The binder covers a surface of human melanoma-derived growth regulatory protein made mostly of loops, where prolines, methionines and aromatic rings lie beside several arginines and an aspartate. All structures and outcomes described here come from computation, and none has been measured experimentally.

Target sequence: GPMPKLADRKLCADQECSHPISMAVALQDYMAPDCRFLTIHRGQVVYVFSKLKGRGRLFWGGSVQGDYYGDLAARLGYFPSSIVREDQTLKPGKVDVKTDKWDFYCQ

Starting design, an 86-residue minibinder: MEVEEVIKIVKELLKKYEKGEITFVELQNESAKIFKKARKEGFSKEDFKEIEKEVLEYLKSFPPKVAEDAEVLIRWLLSYHMALLN

Here is the predicted structure of the unmutated complex.
Amino acid sequence: GPMPKLADRKLCADQECSHPISMAVALQDYMAPDCRFLTIHRGQVVYVFSKLKGRGRLFWGGSVQGDYYGDLAARLGYFPSSIVREDQTLKPGKVDVKTDKWDFYCQ
Amino acid sequence: MEVEEVIKIVKELLKKYEKGEITFVELQNESAKIFKKARKEGFSKEDFKEIEKEVLEYLKSFPPKVAEDAEVLIRWLLSYHMALLN
């Protein structure tokens, strides 16, 4: 079912948030507290797709690259921005996009 | 556990966070563990609402930026458990 939104607005590389903003590397382990969040292990490459604005500003959205975790690269989730270091900008996140319920949907 | 015990534990975690003794990620992880345990032990939606109320009231005594970040985190963590109890 629907859950409260983490933020009303986000910054993305495009209006559809379909292109990653950057490639980042995880500086520490992060265990998702629930399905809205992305479990990340230190050293993993994380593609950042969105950066939440306002009250949600401490969280970014993205996916972990690689087959190590069973092809979870297609899974999007949120994580604290403090646990990654952006190594390469791919397409600057300059597009302000309204979030919707599917941004925070999980099972 | 009881509701008062959960509130006390979360208040202690928040105080450590404000003092810099734990990080934001550590605050999130430890709070998430306690809320999950509480739900599995049979806490009701009303119990979680009481926890939220008491914790948010406690945060009014914190520096504004710290209080805002912690409030957002606590509300998001609790909302998951309250949604599961619908």

Two binder helices meet this surface. Helix 2 lies against target Tyr30, Pro33, Leu58, Phe59 and Pro80, while helix 4 runs from target Arg55 and Arg57 past Arg36 to Met3. Each mutant is made by editing the incumbent, the best binder design so far, and is compared with it.

F24I+Y80K replaces Phe24 on helix 2, which rests on target Leu58 and Phe59, and Tyr80 on helix 4, which rests on target Met3 and Asp34. The mutant is predicted to bind far worse. It cannot be placed reliably on the target, so its contacts are unknown. Losing either aromatic ring could be responsible.

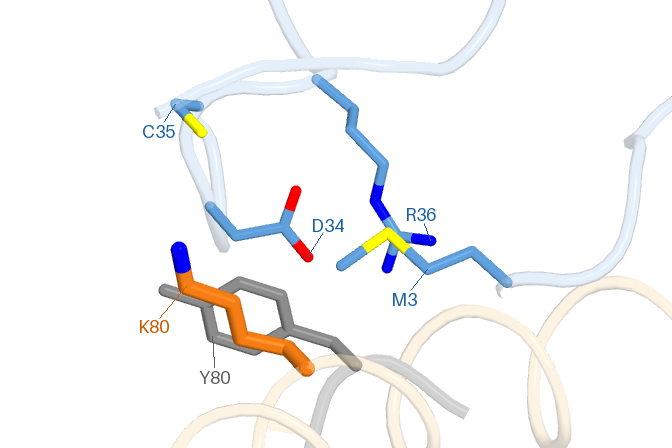
Y80K beside target Met3, Asp34, Cys35 and Arg36, with the old side chain gray, the new one orange and target residues blue. Dashes in these pictures mark polar contacts in a single prediction; the discussion ignores those that don't recur across predictions.

F24Y adds a hydroxyl to the ring that meets target Leu58 and Phe59. The edit is expected to help, and the mutant becomes the incumbent. Tyrosine keeps the same hydrophobic partners, while binder Lys65 comes near the similarly charged target Arg57. These contacts do not explain the gain.

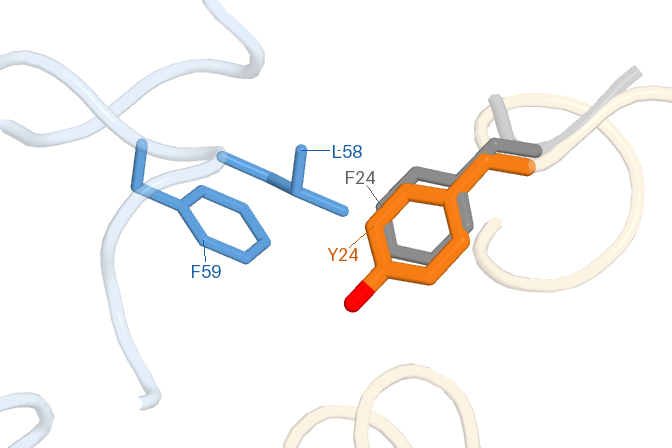
F24Y with target Leu58 and Phe59.

N29F+R75W changes Asn29 on helix 2, which only grazes target Met31, and Arg75 on helix 4, whose positive charge sits near target Arg55. This mutant is predicted to bind better, and both edits are carried forward. The phenylalanine settles against target Met31, and the tryptophan spreads over target Pro4, Lys5, Leu6 and Arg55. Added nonpolar contact and relief of charge repulsion are plausible reasons, though neither edit can be credited separately.

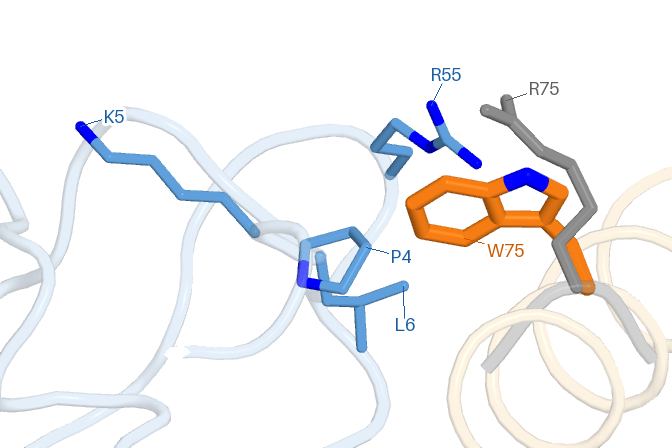
R75W with target Pro4, Lys5, Leu6 and Arg55.

K65E+D69H alters two charges on helix 4. Binder Lys65 has no consistent partner in the incumbent, whereas binder Asp69 forms a salt bridge with target Arg57 and touches target Leu58. Together the edits are expected to hurt. The glutamate finds no lasting contact, and the histidine stays on the leucine without the salt bridge. Losing that charge pair is the likely cost, although contacts also shift around binder Trp75 and Trp76.

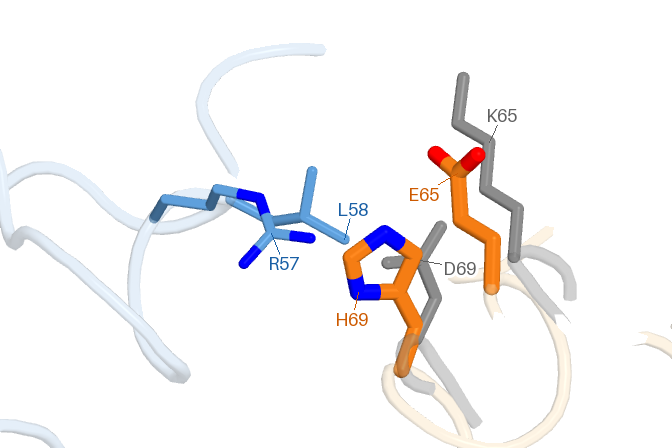
K65E+D69H with target Arg57 and Leu58.

A83S gives a hydroxyl to the alanine near the end of helix 4 that touches target Met3. Predicted binding is about the same, and the incumbent stays. The serine's backbone forms a hydrogen bond with the backbone of target Gly1 in place of the methionine contact, which may be an even trade.

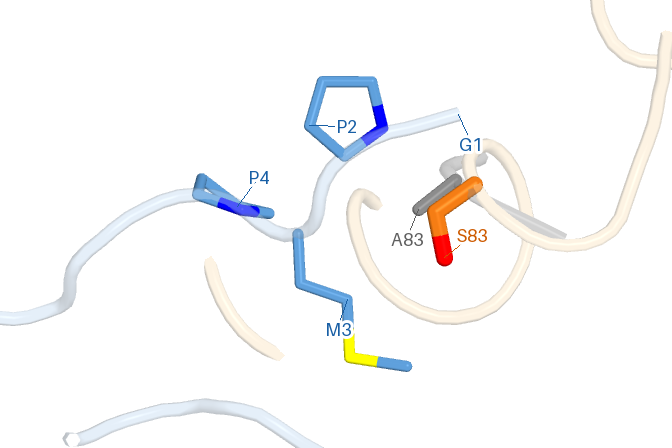
A83S with target Gly1, Pro2, Met3 and Pro4.

Y80N puts a short amide in place of the ring lying against target Met3 and Asp34. On its own, this edit is expected to hurt badly. No dependable model of the complex emerges. Asparagine probably cannot cover the surface that tyrosine does, which suggests that Y80K could also have sufficed for the earlier loss.

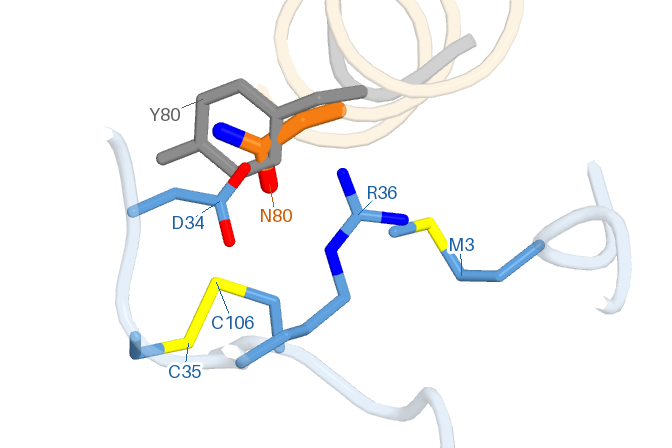
Y80N with target Met3, Asp34, Cys35, Arg36 and Cys106.

E68W replaces a helix 4 glutamate that, in the incumbent, also forms a salt bridge with target Arg57. The mutant is predicted to bind about equally well and is not kept. The tryptophan lies against target Arg55 and Arg57. Aromatic rings pair well with arginine side chains, so this contact may make up for the lost charge.

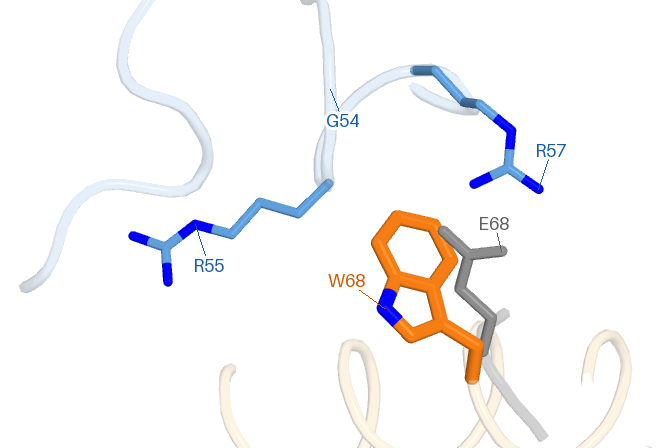
E68W with target Gly54, Arg55 and Arg57.

Q28H changes the helix 2 glutamine that hydrogen-bonds to target Tyr30 and nestles against that ring and target Pro33. The prediction is for far worse binding. Yet histidine keeps those contacts and adds target Phe37 and Phe59. Elsewhere, binder Val25 leaves target Tyr30, binder Trp75 leaves target Arg55, and binder Glu68 loses its salt bridge while binder Glu71 gains one. The rigid ring may unsettle the wider fit, but its own contacts do not explain the loss.

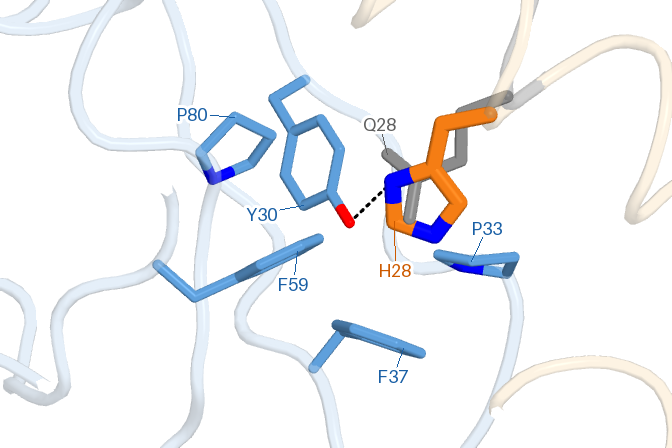
Q28H with target Tyr30, Pro33, Phe37, Phe59 and Pro80.

Y24F takes the hydroxyl back off the ring beside target Leu58 and Phe59. It is expected neither to help nor to hurt, so tyrosine stays. Phenylalanine touches the same pair. The earlier advantage of tyrosine does not reappear in this background, suggesting that the ring matters more than its hydroxyl.

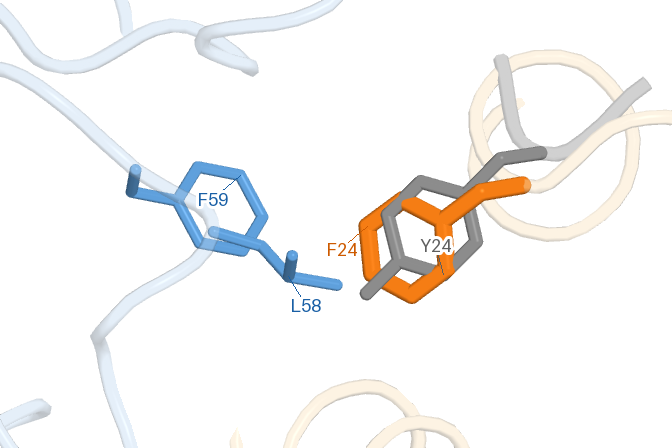
Y24F with target Leu58 and Phe59.

L84F enlarges a residue at the end of helix 4 that just brushes target Met3. It is expected to hurt, though with some doubt. The phenylalanine does reach the methionine, but binder Tyr80 and Ala83 both lose their hold on it. The larger ring may simply compete with its neighbours for one partner.

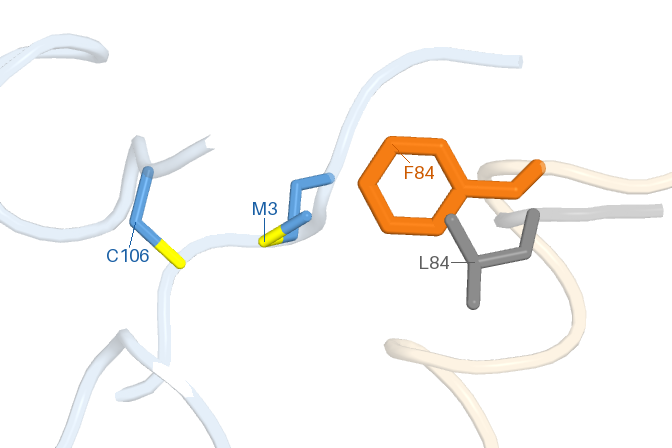
L84F with target Met3 and Cys106.

Y80E puts an acid where tyrosine meets target Met3 and Asp34. This mutant is predicted to bind far worse. The glutamate loses the methionine and brings its negative charge up against the aspartate. Repulsion probably adds to the damage, but neutral asparagine also fares very poorly here, so the missing ring is the likelier common cause.

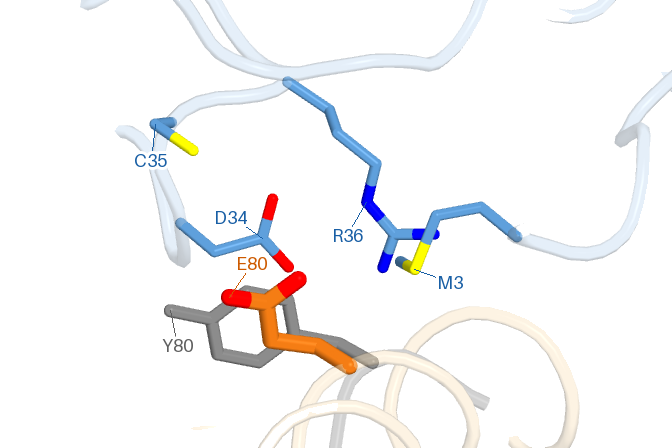
Y80E with target Met3, Asp34, Cys35 and Arg36.

Q28F sets a nonpolar ring in place of the amide that hydrogen-bonds to target Tyr30 and touches target Pro33. The edit is expected to hurt severely, and the binder's position becomes uncertain. Phenylalanine cannot make the hydrogen bond. Since histidine keeps that bond and still fares badly, a poor fit for rings may be the shared problem.

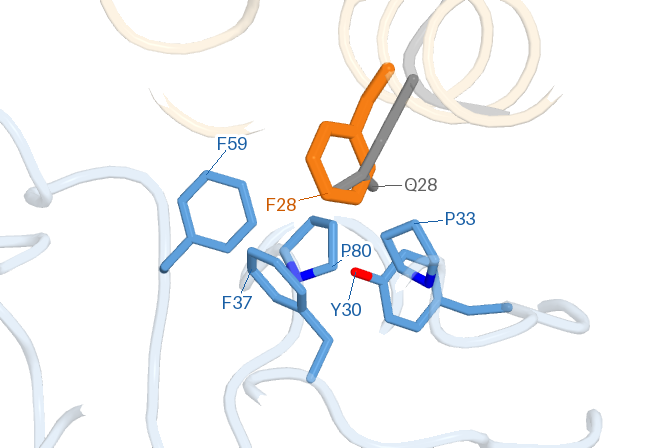
Q28F with target Tyr30, Pro33, Phe37, Phe59 and Pro80.

Y24F+E50R removes the hydroxyl beside target Leu58 and Phe59 and reverses the charge of a helix 3 residue with no regular target partner. Expected binding hardly changes, and neither edit is kept. The ring retains its contacts, and the arginine makes no steady ones. Since Y24F alone is neutral, the charge at binder position 50 seems to matter little.

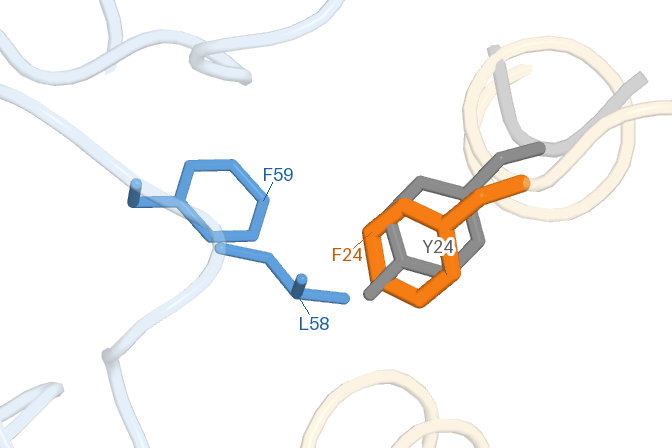
The Y24F edit of this pair, with target Leu58 and Phe59.

D69F exchanges the aspartate that pairs with target Arg57 and touches target Leu58 for an aromatic ring. The mutant is predicted to bind worse. Phenylalanine lies against both residues but cannot form the salt bridge, and contacts shift around binder Trp75 and Trp76. Unlike at binder position 68, aromatic contact here does not appear to repay the loss of charge.

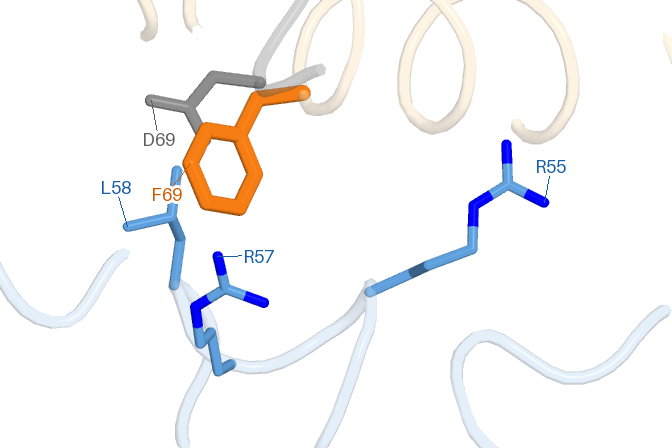
D69F with target Arg55, Arg57 and Leu58.

Y24F+D69H edits two neighbours of target Leu58: the tyrosine that also touches target Phe59 and the aspartate paired with target Arg57. Far worse binding is predicted. Both new side chains keep the nonpolar contacts, but the salt bridge is gone. Y24F is neutral alone, so suspicion falls on D69H, although the contacts do not show why this pair costs more than K65E+D69H.

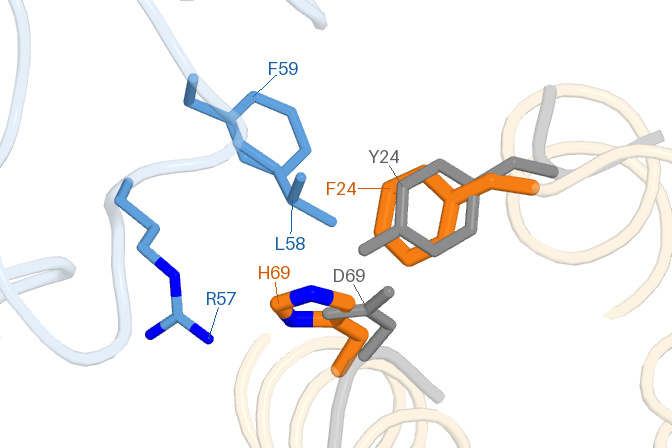
Y24F+D69H with target Arg57, Leu58 and Phe59.

Q28F+A83G replaces the glutamine against target Tyr30 and Pro33 and removes the methyl group that touches target Met3. The combination is expected to hurt greatly. The model gives no trustworthy placement from which to read contacts. Q28F does the same alone, so any effect of glycine, which tends to loosen helices, is hidden.

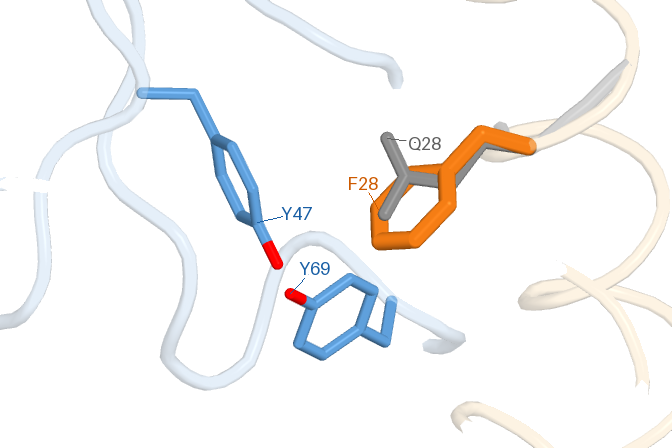
Q28F with target Tyr47 and Tyr69, the incumbent superimposed on the mutant's pose.

W76H shrinks a helix 4 residue that contacts target Leu6, Phe37, Phe59, Tyr78 and Phe104, and whose backbone hydrogen-bonds to target Arg36. The mutant is predicted to bind better and becomes the incumbent. Histidine keeps only the leucine contact and the hydrogen bond. Meanwhile binder Ala83 moves from target Met3 to target Pro4, which binder Trp75 leaves. A smaller, more polar ring may sit more comfortably here, but the contacts alone do not account for the gain.

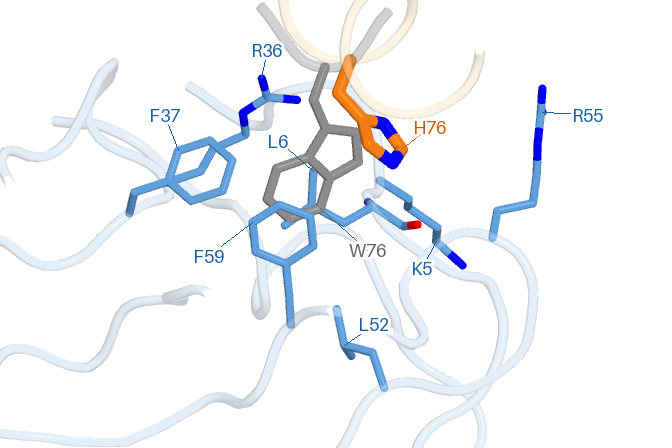
W76H with target Lys5, Leu6, Arg36, Phe37, Leu52, Arg55 and Phe59.

The best design overall carries F24Y+N29F+R75W+W76H and is predicted to bind far better than the starting design.

Final sequence: MEVEEVIKIVKELLKKYEKGEITYVELQFESAKIFKKARKEGFSKEDFKEIEKEVLEYLKSFPPKVAEDAEVLIWHLLSYHMALLN

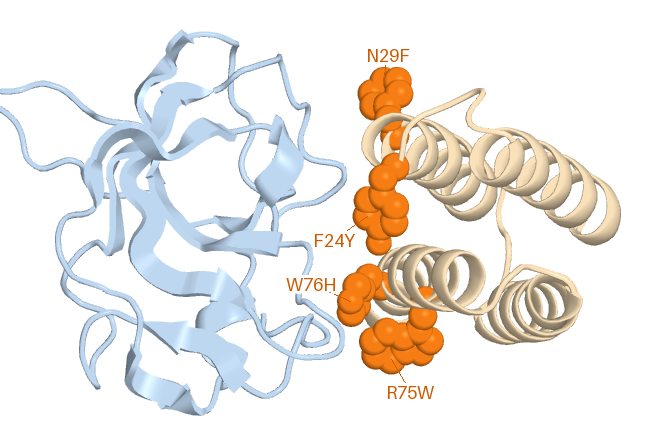
The final complex, with the target pale blue, the binder pale orange and the side chains that differ from the start as orange spheres.

The predictions favor a binder that keeps three of its original side chains. Binder Tyr80 lays a broad ring over target Met3, Asp34, Cys35 and Arg36. Binder Gln28 fits a slim, flexible amide against target Tyr30, and binder Asp69 supplies a negative charge for target Arg57. Every mutant that replaces one of them is predicted to bind worse, usually by a large margin.

Around these, the predictions favor an aromatic ring at binder position 24 against target Leu58 and Phe59, and histidine over tryptophan at position 76. Binder Phe29 and Trp75 are favored as a pair, covering target Met31 and removing a positive charge near target Arg55, although the tryptophan is not among the final design's steady contacts. Binder positions 50, 68 and 83 tolerate arginine, tryptophan and serine respectively, without expected gain.

The changes to avoid in the binder are short polar or charged residues at position 80, rings at 28, loss of the acid at 69 and probably extra bulk at 84. On this surface, a side chain that touches more of the target is not necessarily predicted to bind better.